Interviewer: The target is a bacterial-type hemoglobin from Colletotrichum: MAAEAADASVAHDSHPSPASARHEIEAVSAEKMAIIHATAPLLKENAMTITMSFYHSMKDVYPELVAKFARQPRQLSTAILAYCQLLDDPPKLMRGVERIAQIHVDAEITPDLYRLVGAGFVEAVGKVLGDEATDEVLGAWDDAFRVLSDVLIAREKQIYAQAQVTKSVGEN

The starting nanobody, numbered sequentially along its chain, is: QVQLVESGGGLVQAEGSLRLSCLVSGDIFPLSILGWYRQAPGKQREFVARIFFSNHTHYADSVRGRFTISKDNSKKTLYLQMGSLQPEDTAVYYCRLISSGAYWGQGTQVTVSS

The predicted pose of the binder on its target:
Amino acid sequence: MAAEAADASVAHDSHPSPASARHEIEAVSAEKMAIIHATAPLLKENAMTITMSFYHSMKDVYPELVAKFARQPRQLSTAILAYCQLLDDPPKLMRGVERIAQIHVDAEITPDLYRLVGAGFVEAVGKVLGDEATDEVLGAWDDAFRVLSDVLIAREKQIYAQAQVTKSVGEN
Amino acid sequence: QVQLVESGGGLVQAEGSLRLSCLVSGDIFPLSILGWYRQAPGKQREFVARIFFSNHTHYADSVRGRFTISKDNSKKTLYLQMGSLQPEDTAVYYCRLISSGAYWGQGTQVTVSS
Repeated sequence: MAAEAADASVAHDSHPSPASARHEIEAVSAEKMAIIHATAPLLKENAMTITMSFYHSMKDVYPELVAKFARQPRQLSTAILAYCQLLDDPPKLMRGVERIAQIHVDAEITPDLYRLVGAGFVEAVGKVLGDEATDEVLGAWDDAFRVLSDVLIAREKQIYAQAQVTKSVGEN
Repeated sequence: QVQLVESGGGLVQAEGSLRLSCLVSGDIFPLSILGWYRQAPGKQREFVARIFFSNHTHYADSVRGRFTISKDNSKKTLYLQMGSLQPEDTAVYYCRLISSGAYWGQGTQVTVSS
């Protein structure tokens, strides 16, 4: 699902121009980013358990989501950990986002699915880490995933809009 | 937009019981992680209980065994059943939604008399 490296040369052009608006997304606060970086090693140590807890919780509630990710389930938490840590490094983040957004459009991933994944991930962190998953830790990772999701959703909207413009022009 | 409205607080004698309710407005219930927090006079707000959207629960040590958090998805309502109440449970109790921003209710006063 997630990509590790992105080819920055894929980016291109011009219309419509939210160029000055790099799609304003609320940033994760410096305080919360510090929590993300400080707790990421602990989450990484527990990544497989967090992923299994995620799928266990989601299997009964949203089995269709589990089916979409079943082919490579152990990558989910690793990808979330990597990309949330990049929220304070926009150039590196955006290289990965471009490829992921196209994959998600092709797979028909919806904004509601991001909410489900975020809720499931934060729940899995809370269940696995117990007392170490304080409100501050859970809130930081929830905000990080929400911001990451907003970035992906914004890019996906652009991809859909570009497809509509191409379709309208082609049908003239 | 999300709003949280607590109710059910009041004055109760030690060893008594109360049930707090929190009505959650918005379409994100039941995906929410919800919790109860409390703030005693002159003290910092502290965690009481949390319920995950899968219905898994977590409690502060000071209330474990005496309090039960639960929810009713059809009524979009979070509950805290408080039993064996003691004067140190006196506080303003707050409902909180953790996912998708930090939303808090206005609080409801619980006073436990000796």

Designer: Every structure here is a prediction, and every statement about binding is inferred from those models rather than measured.

Interviewer: The nanobody's S99, in CDR3, only grazes target D142. What does S99→R do?

Designer: It is predicted to be neutral. Arginine forms a salt bridge with D142 and a hydrogen bond to the target's R115 backbone, but the cost of immobilizing a long side chain may offset both. The starting design remains our template.

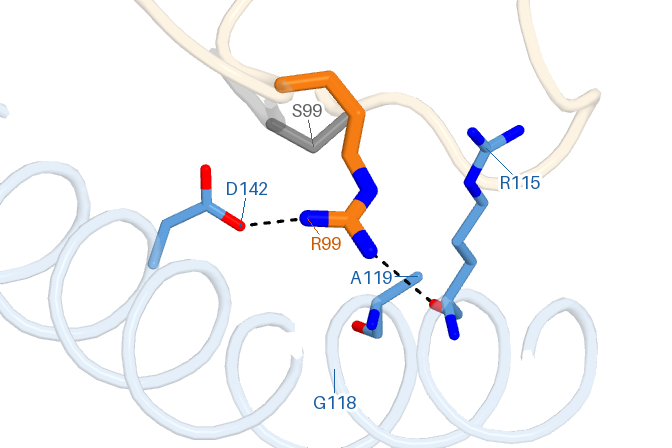
S99→R near target R115 and D142, with the old side chain gray, the new one orange and target residues blue. Only one of the repeated predictions is pictured each time, with dashes for its possible hydrogen bonds; the description keeps to bonds found in a majority of the models.

Interviewer: In CDR2, F52 rests against target E123 and G126. How about F52→K?

Designer: Predicted affinity falls sharply, and no reliable binding pose emerges. Despite the nearby glutamate, this stretch of helix seems to need a broad nonpolar surface more than a positive charge.

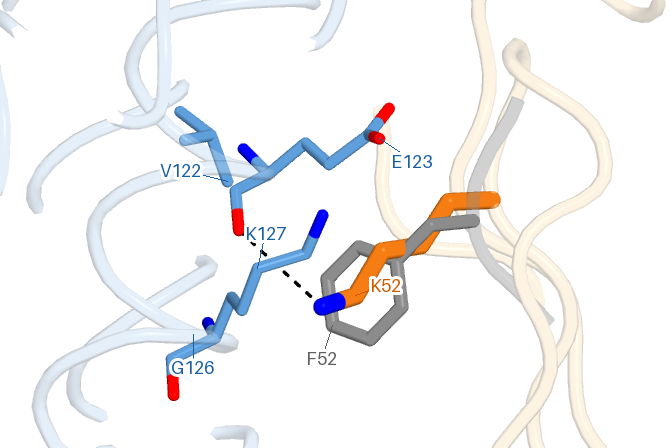
F52→K beside target V122, E123 and G126.

Interviewer: R50→V/F52→D replaces that ring along with a CDR2 arginine that pairs with target D135 and touches L138. What happens?

Designer: The calculation strongly disfavors it and cannot place the nanobody with confidence. Losing the salt bridge, losing the ring and putting an acid near target E123 could each contribute.

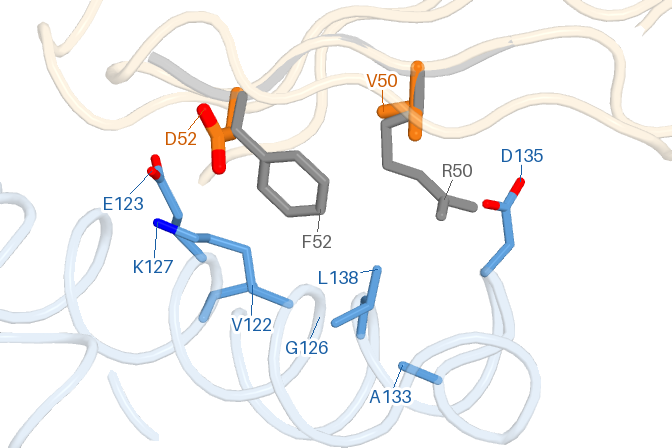
R50→V/F52→D laid onto the template's pose, with target E123, D135 and L138.

Interviewer: S54 in CDR2 hydrogen-bonds to target E123 through both backbone and side chain. And S54→T?

Designer: Predicted affinity rises, and this becomes the template. Threonine keeps both bonds and also packs against E123, although binder L31 loses touch with target L116. The extra methyl probably improves the fit while preserving the hydroxyl's role.

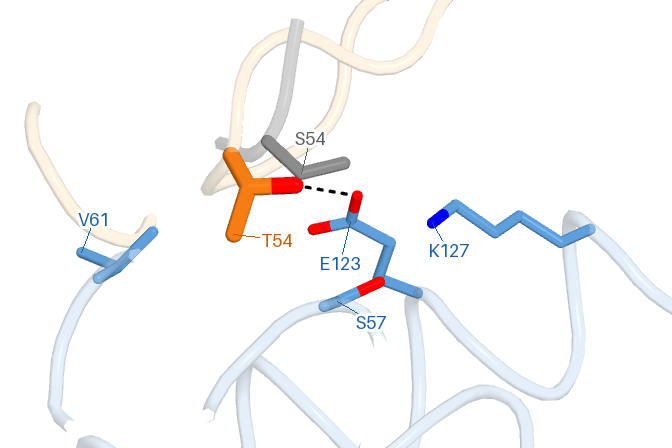
S54→T near target V61, E123 and K127.

Interviewer: Its neighbor F53 now lies against target M58, Y62, L116 and A119. What about F53→L?

Designer: The swap is predicted to be beneficial and is carried forward. Leucine keeps all those contacts but L116, and its backbone hydrogen-bonds to target E123. Binder L31 regains L116, and F52 reaches target V122. A smaller side chain may let the surrounding loops settle closer.

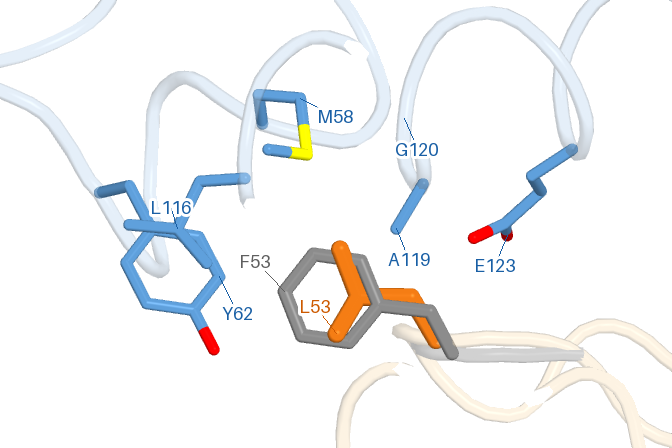
F53→L among target M58, Y62, A119 and E123.

Interviewer: I98 in CDR3 leans on target D135. Does I98→L matter?

Designer: Predicted affinity holds steady, so I98 stays. Leucine makes the same contact, suggesting that either branching pattern fits here.

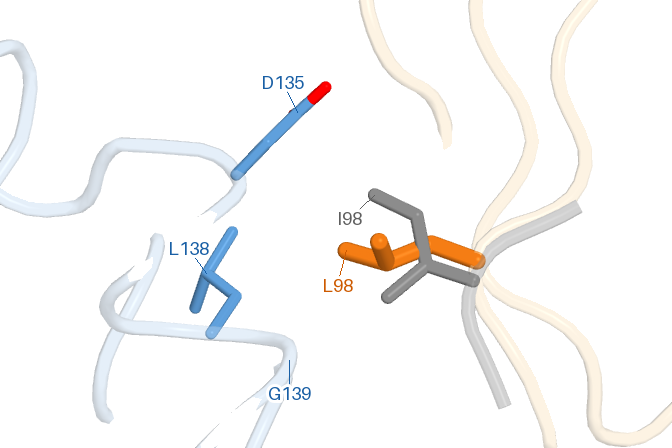
I98→L beside target D135, L138 and G139.

Interviewer: Take L53→I/I98→K, changing both the leucine on target M58, Y62 and A119 and the isoleucine on D135.

Designer: Predicted affinity drops steeply, and the pose shifts. I53 loses Y62 and the backbone bond to target E123, while binder L31 leaves target R115 and L116. K98 forms salt bridges with target D142 and D143 but sits near the like-charged R146. Either swap could be responsible, and the new bridges do not compensate.

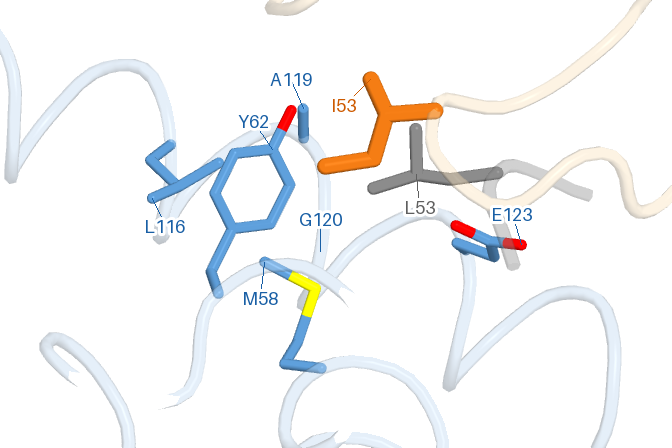
L53→I with target M58, Y62, A119 and E123.

Interviewer: L31 in CDR1 touches target R115, L116 and A119, and H56 in CDR2 touches target E123 and K127. How does L31→F/H56→R fare?

Designer: It is disfavored by the calculation. F31 merely brushes A119, and R56 keeps only K127. Binder L53 gains L116, but F52 loses target V122, and H58 loses target G130 and its hydrogen bond to D131. The larger side chains may disturb the seating, though their effects cannot be separated.

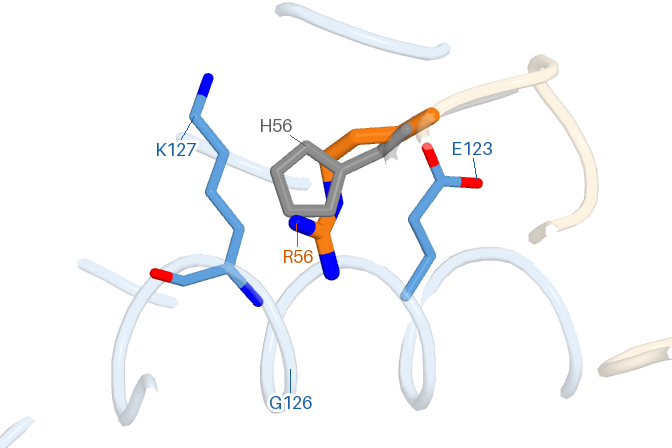
H56→R near target E123, G126 and K127.

Interviewer: L53→F/S100→G returns the ring to the target's M58 patch and removes a CDR3 side chain that touches target R146. The result?

Designer: The pair is predicted to be deleterious. F53 adds target L116, and the G100 backbone hydrogen-bonds to target D142, so the contacts alone don't explain it. The result fits the earlier preference for leucine, but glycine may also loosen CDR3.

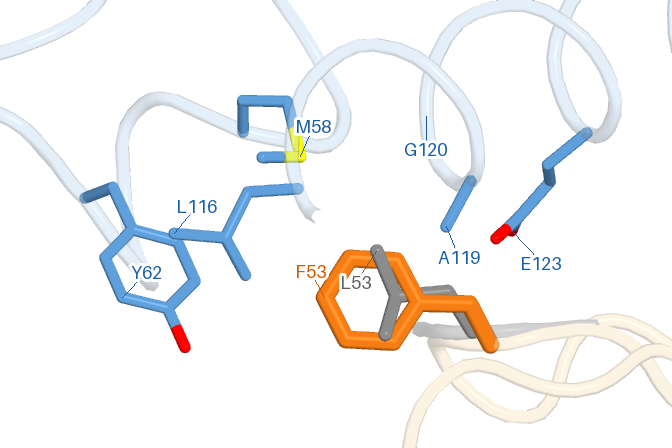
L53→F among target M58, Y62, L116 and A119.

Interviewer: The template's F52 contacts target V122, E123, G126 and L138. What follows from F52→L?

Designer: A large fall in predicted affinity, with no dependable pose. Being hydrophobic is apparently not enough. As the lysine variant also suggests, the ring's size and flat shape probably matter.

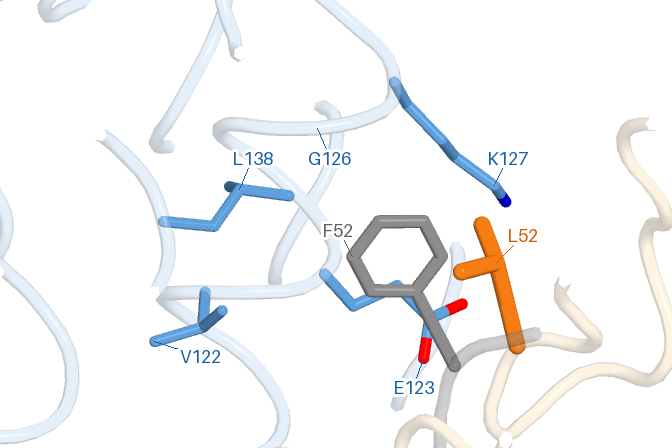
F52→L with target V122, E123, G126 and L138.

Interviewer: And L31→H alone, where leucine meets target R115, L116 and A119?

Designer: The calculation shows no real preference, so L31 stays. Histidine retains R115 and L116, and binder L53 picks up L116 too. This position seems to tolerate some polarity.

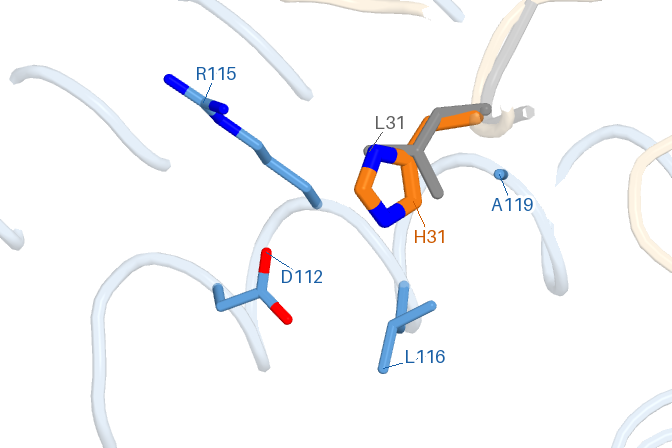
L31→H near target R115, L116 and A119.

Interviewer: Back to the serine resting on target R146. What does S100→L do?

Designer: It is predicted to be strongly deleterious. There is no trustworthy pose to read contacts from, but a bulky nonpolar group may be poorly suited to the target's charged D142, D143 and R146.

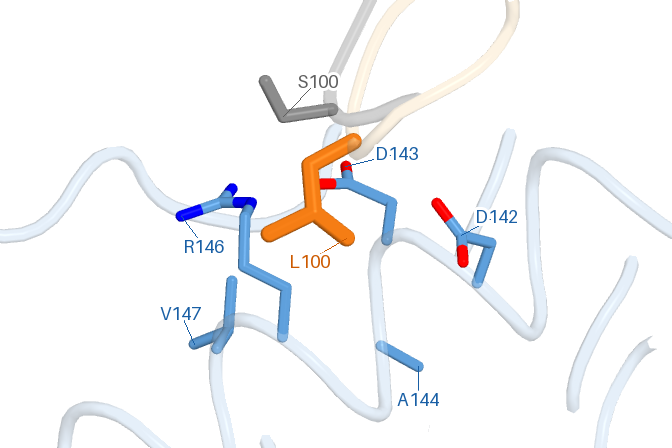
S100→L laid onto the template's pose, near target D142, D143 and R146.

Interviewer: P30→V/S100→N changes the same serine, plus a CDR1 proline with no consistent target contact. How does that compare?

Designer: The calculation favors it, and both swaps enter the template. N100 keeps the R146 contact and adds a hydrogen bond to it. V30 grazes target Y62, and binder T54 gains target V61. An amide plausibly suits the arginine, while removing proline may relax CDR1, so neither swap gets sole credit.

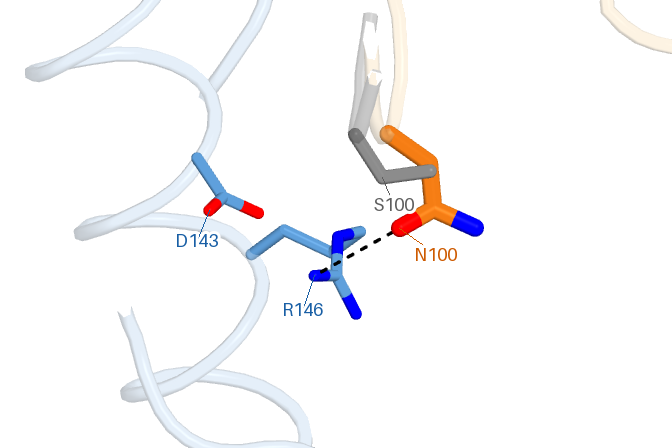
S100→N beside target D143 and R146.

Interviewer: L53 still sits on target M58, Y62 and A119, with its backbone bonded to E123. What about L53→Y?

Designer: Predicted affinity falls a long way. Tyrosine lies against target A119, G120 and E123, giving up M58, Y62 and the backbone bond. Binder F52, H56 and H58 also lose contacts. The hydroxyl-bearing ring is probably too long or too polar for leucine's place.

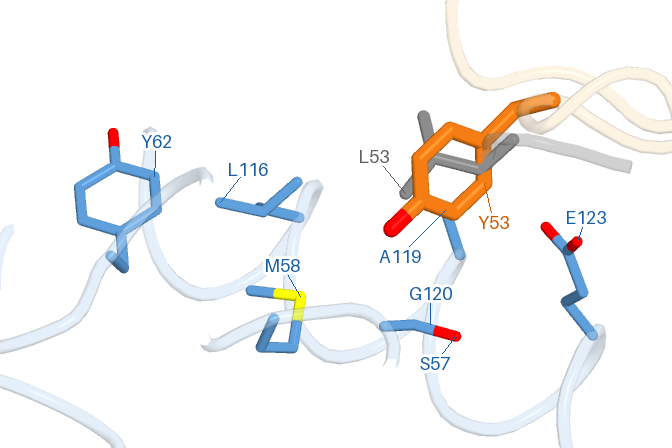
L53→Y with target M58, Y62, A119, G120 and E123.

Interviewer: I33 in CDR1 packs against target V122. And I33→V?

Designer: That is predicted to be neutral, leaving the template unchanged. The shorter valine only just reaches V122, so close packing here may contribute little.

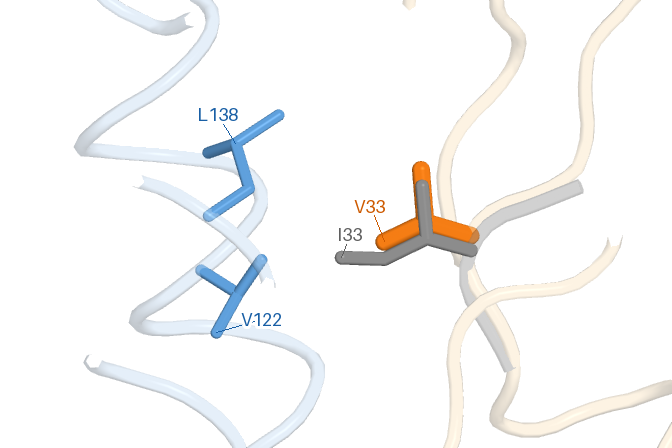
I33→V near target V122 and L138.

Interviewer: Which design comes out best overall?

Designer: The one carrying P30→V/F53→L/S54→T/S100→N. Its predicted affinity is far above that of the start, and its interface is modelled with confidence. Its sequence is: QVQLVESGGGLVQAEGSLRLSCLVSGDIFVLSILGWYRQAPGKQREFVARIFLTNHTHYADSVRGRFTISKDNSKKTLYLQMGSLQPEDTAVYYCRLISNGAYWGQGTQVTVSS

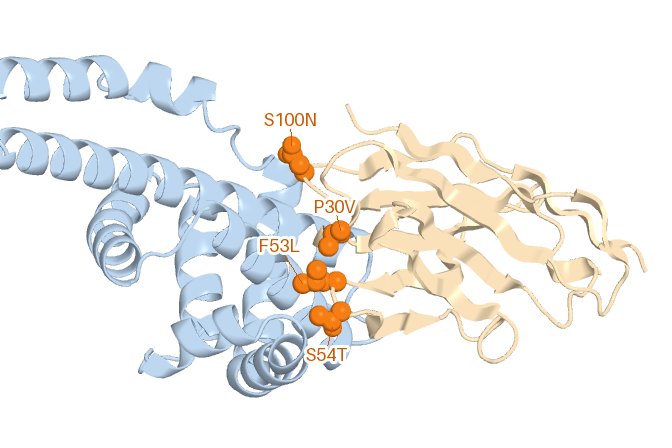
The final complex, with the target pale blue, the binder pale orange and side chains that differ from the start as orange spheres.

Interviewer: So what does this target want from a binder?

Designer: The predictions favor a closely fitted CDR2 against the target helix around E123. That means phenylalanine at binder position 52, leucine at 53 against target M58, Y62 and A119, and threonine at 54 to both pack against and hydrogen-bond to E123.

Around this core, the favored model keeps a polar network. Binder R50 and R96 form salt bridges with target D135, framework Y37 hydrogen-bonds to it, and H58 bonds to target D131, though no variant tests these individually. Asparagine at 100, facing target R146, is favored together with valine at 30. Binder positions 31, 33, 98 and 99 each tolerate a swap without predicted gain.

The calculation argues against replacing the ring at 52, putting an aromatic at 53 or placing leucine at 100. Nor do added salt bridges guarantee higher predicted affinity: preserving the fit of CDR2 appears to matter more.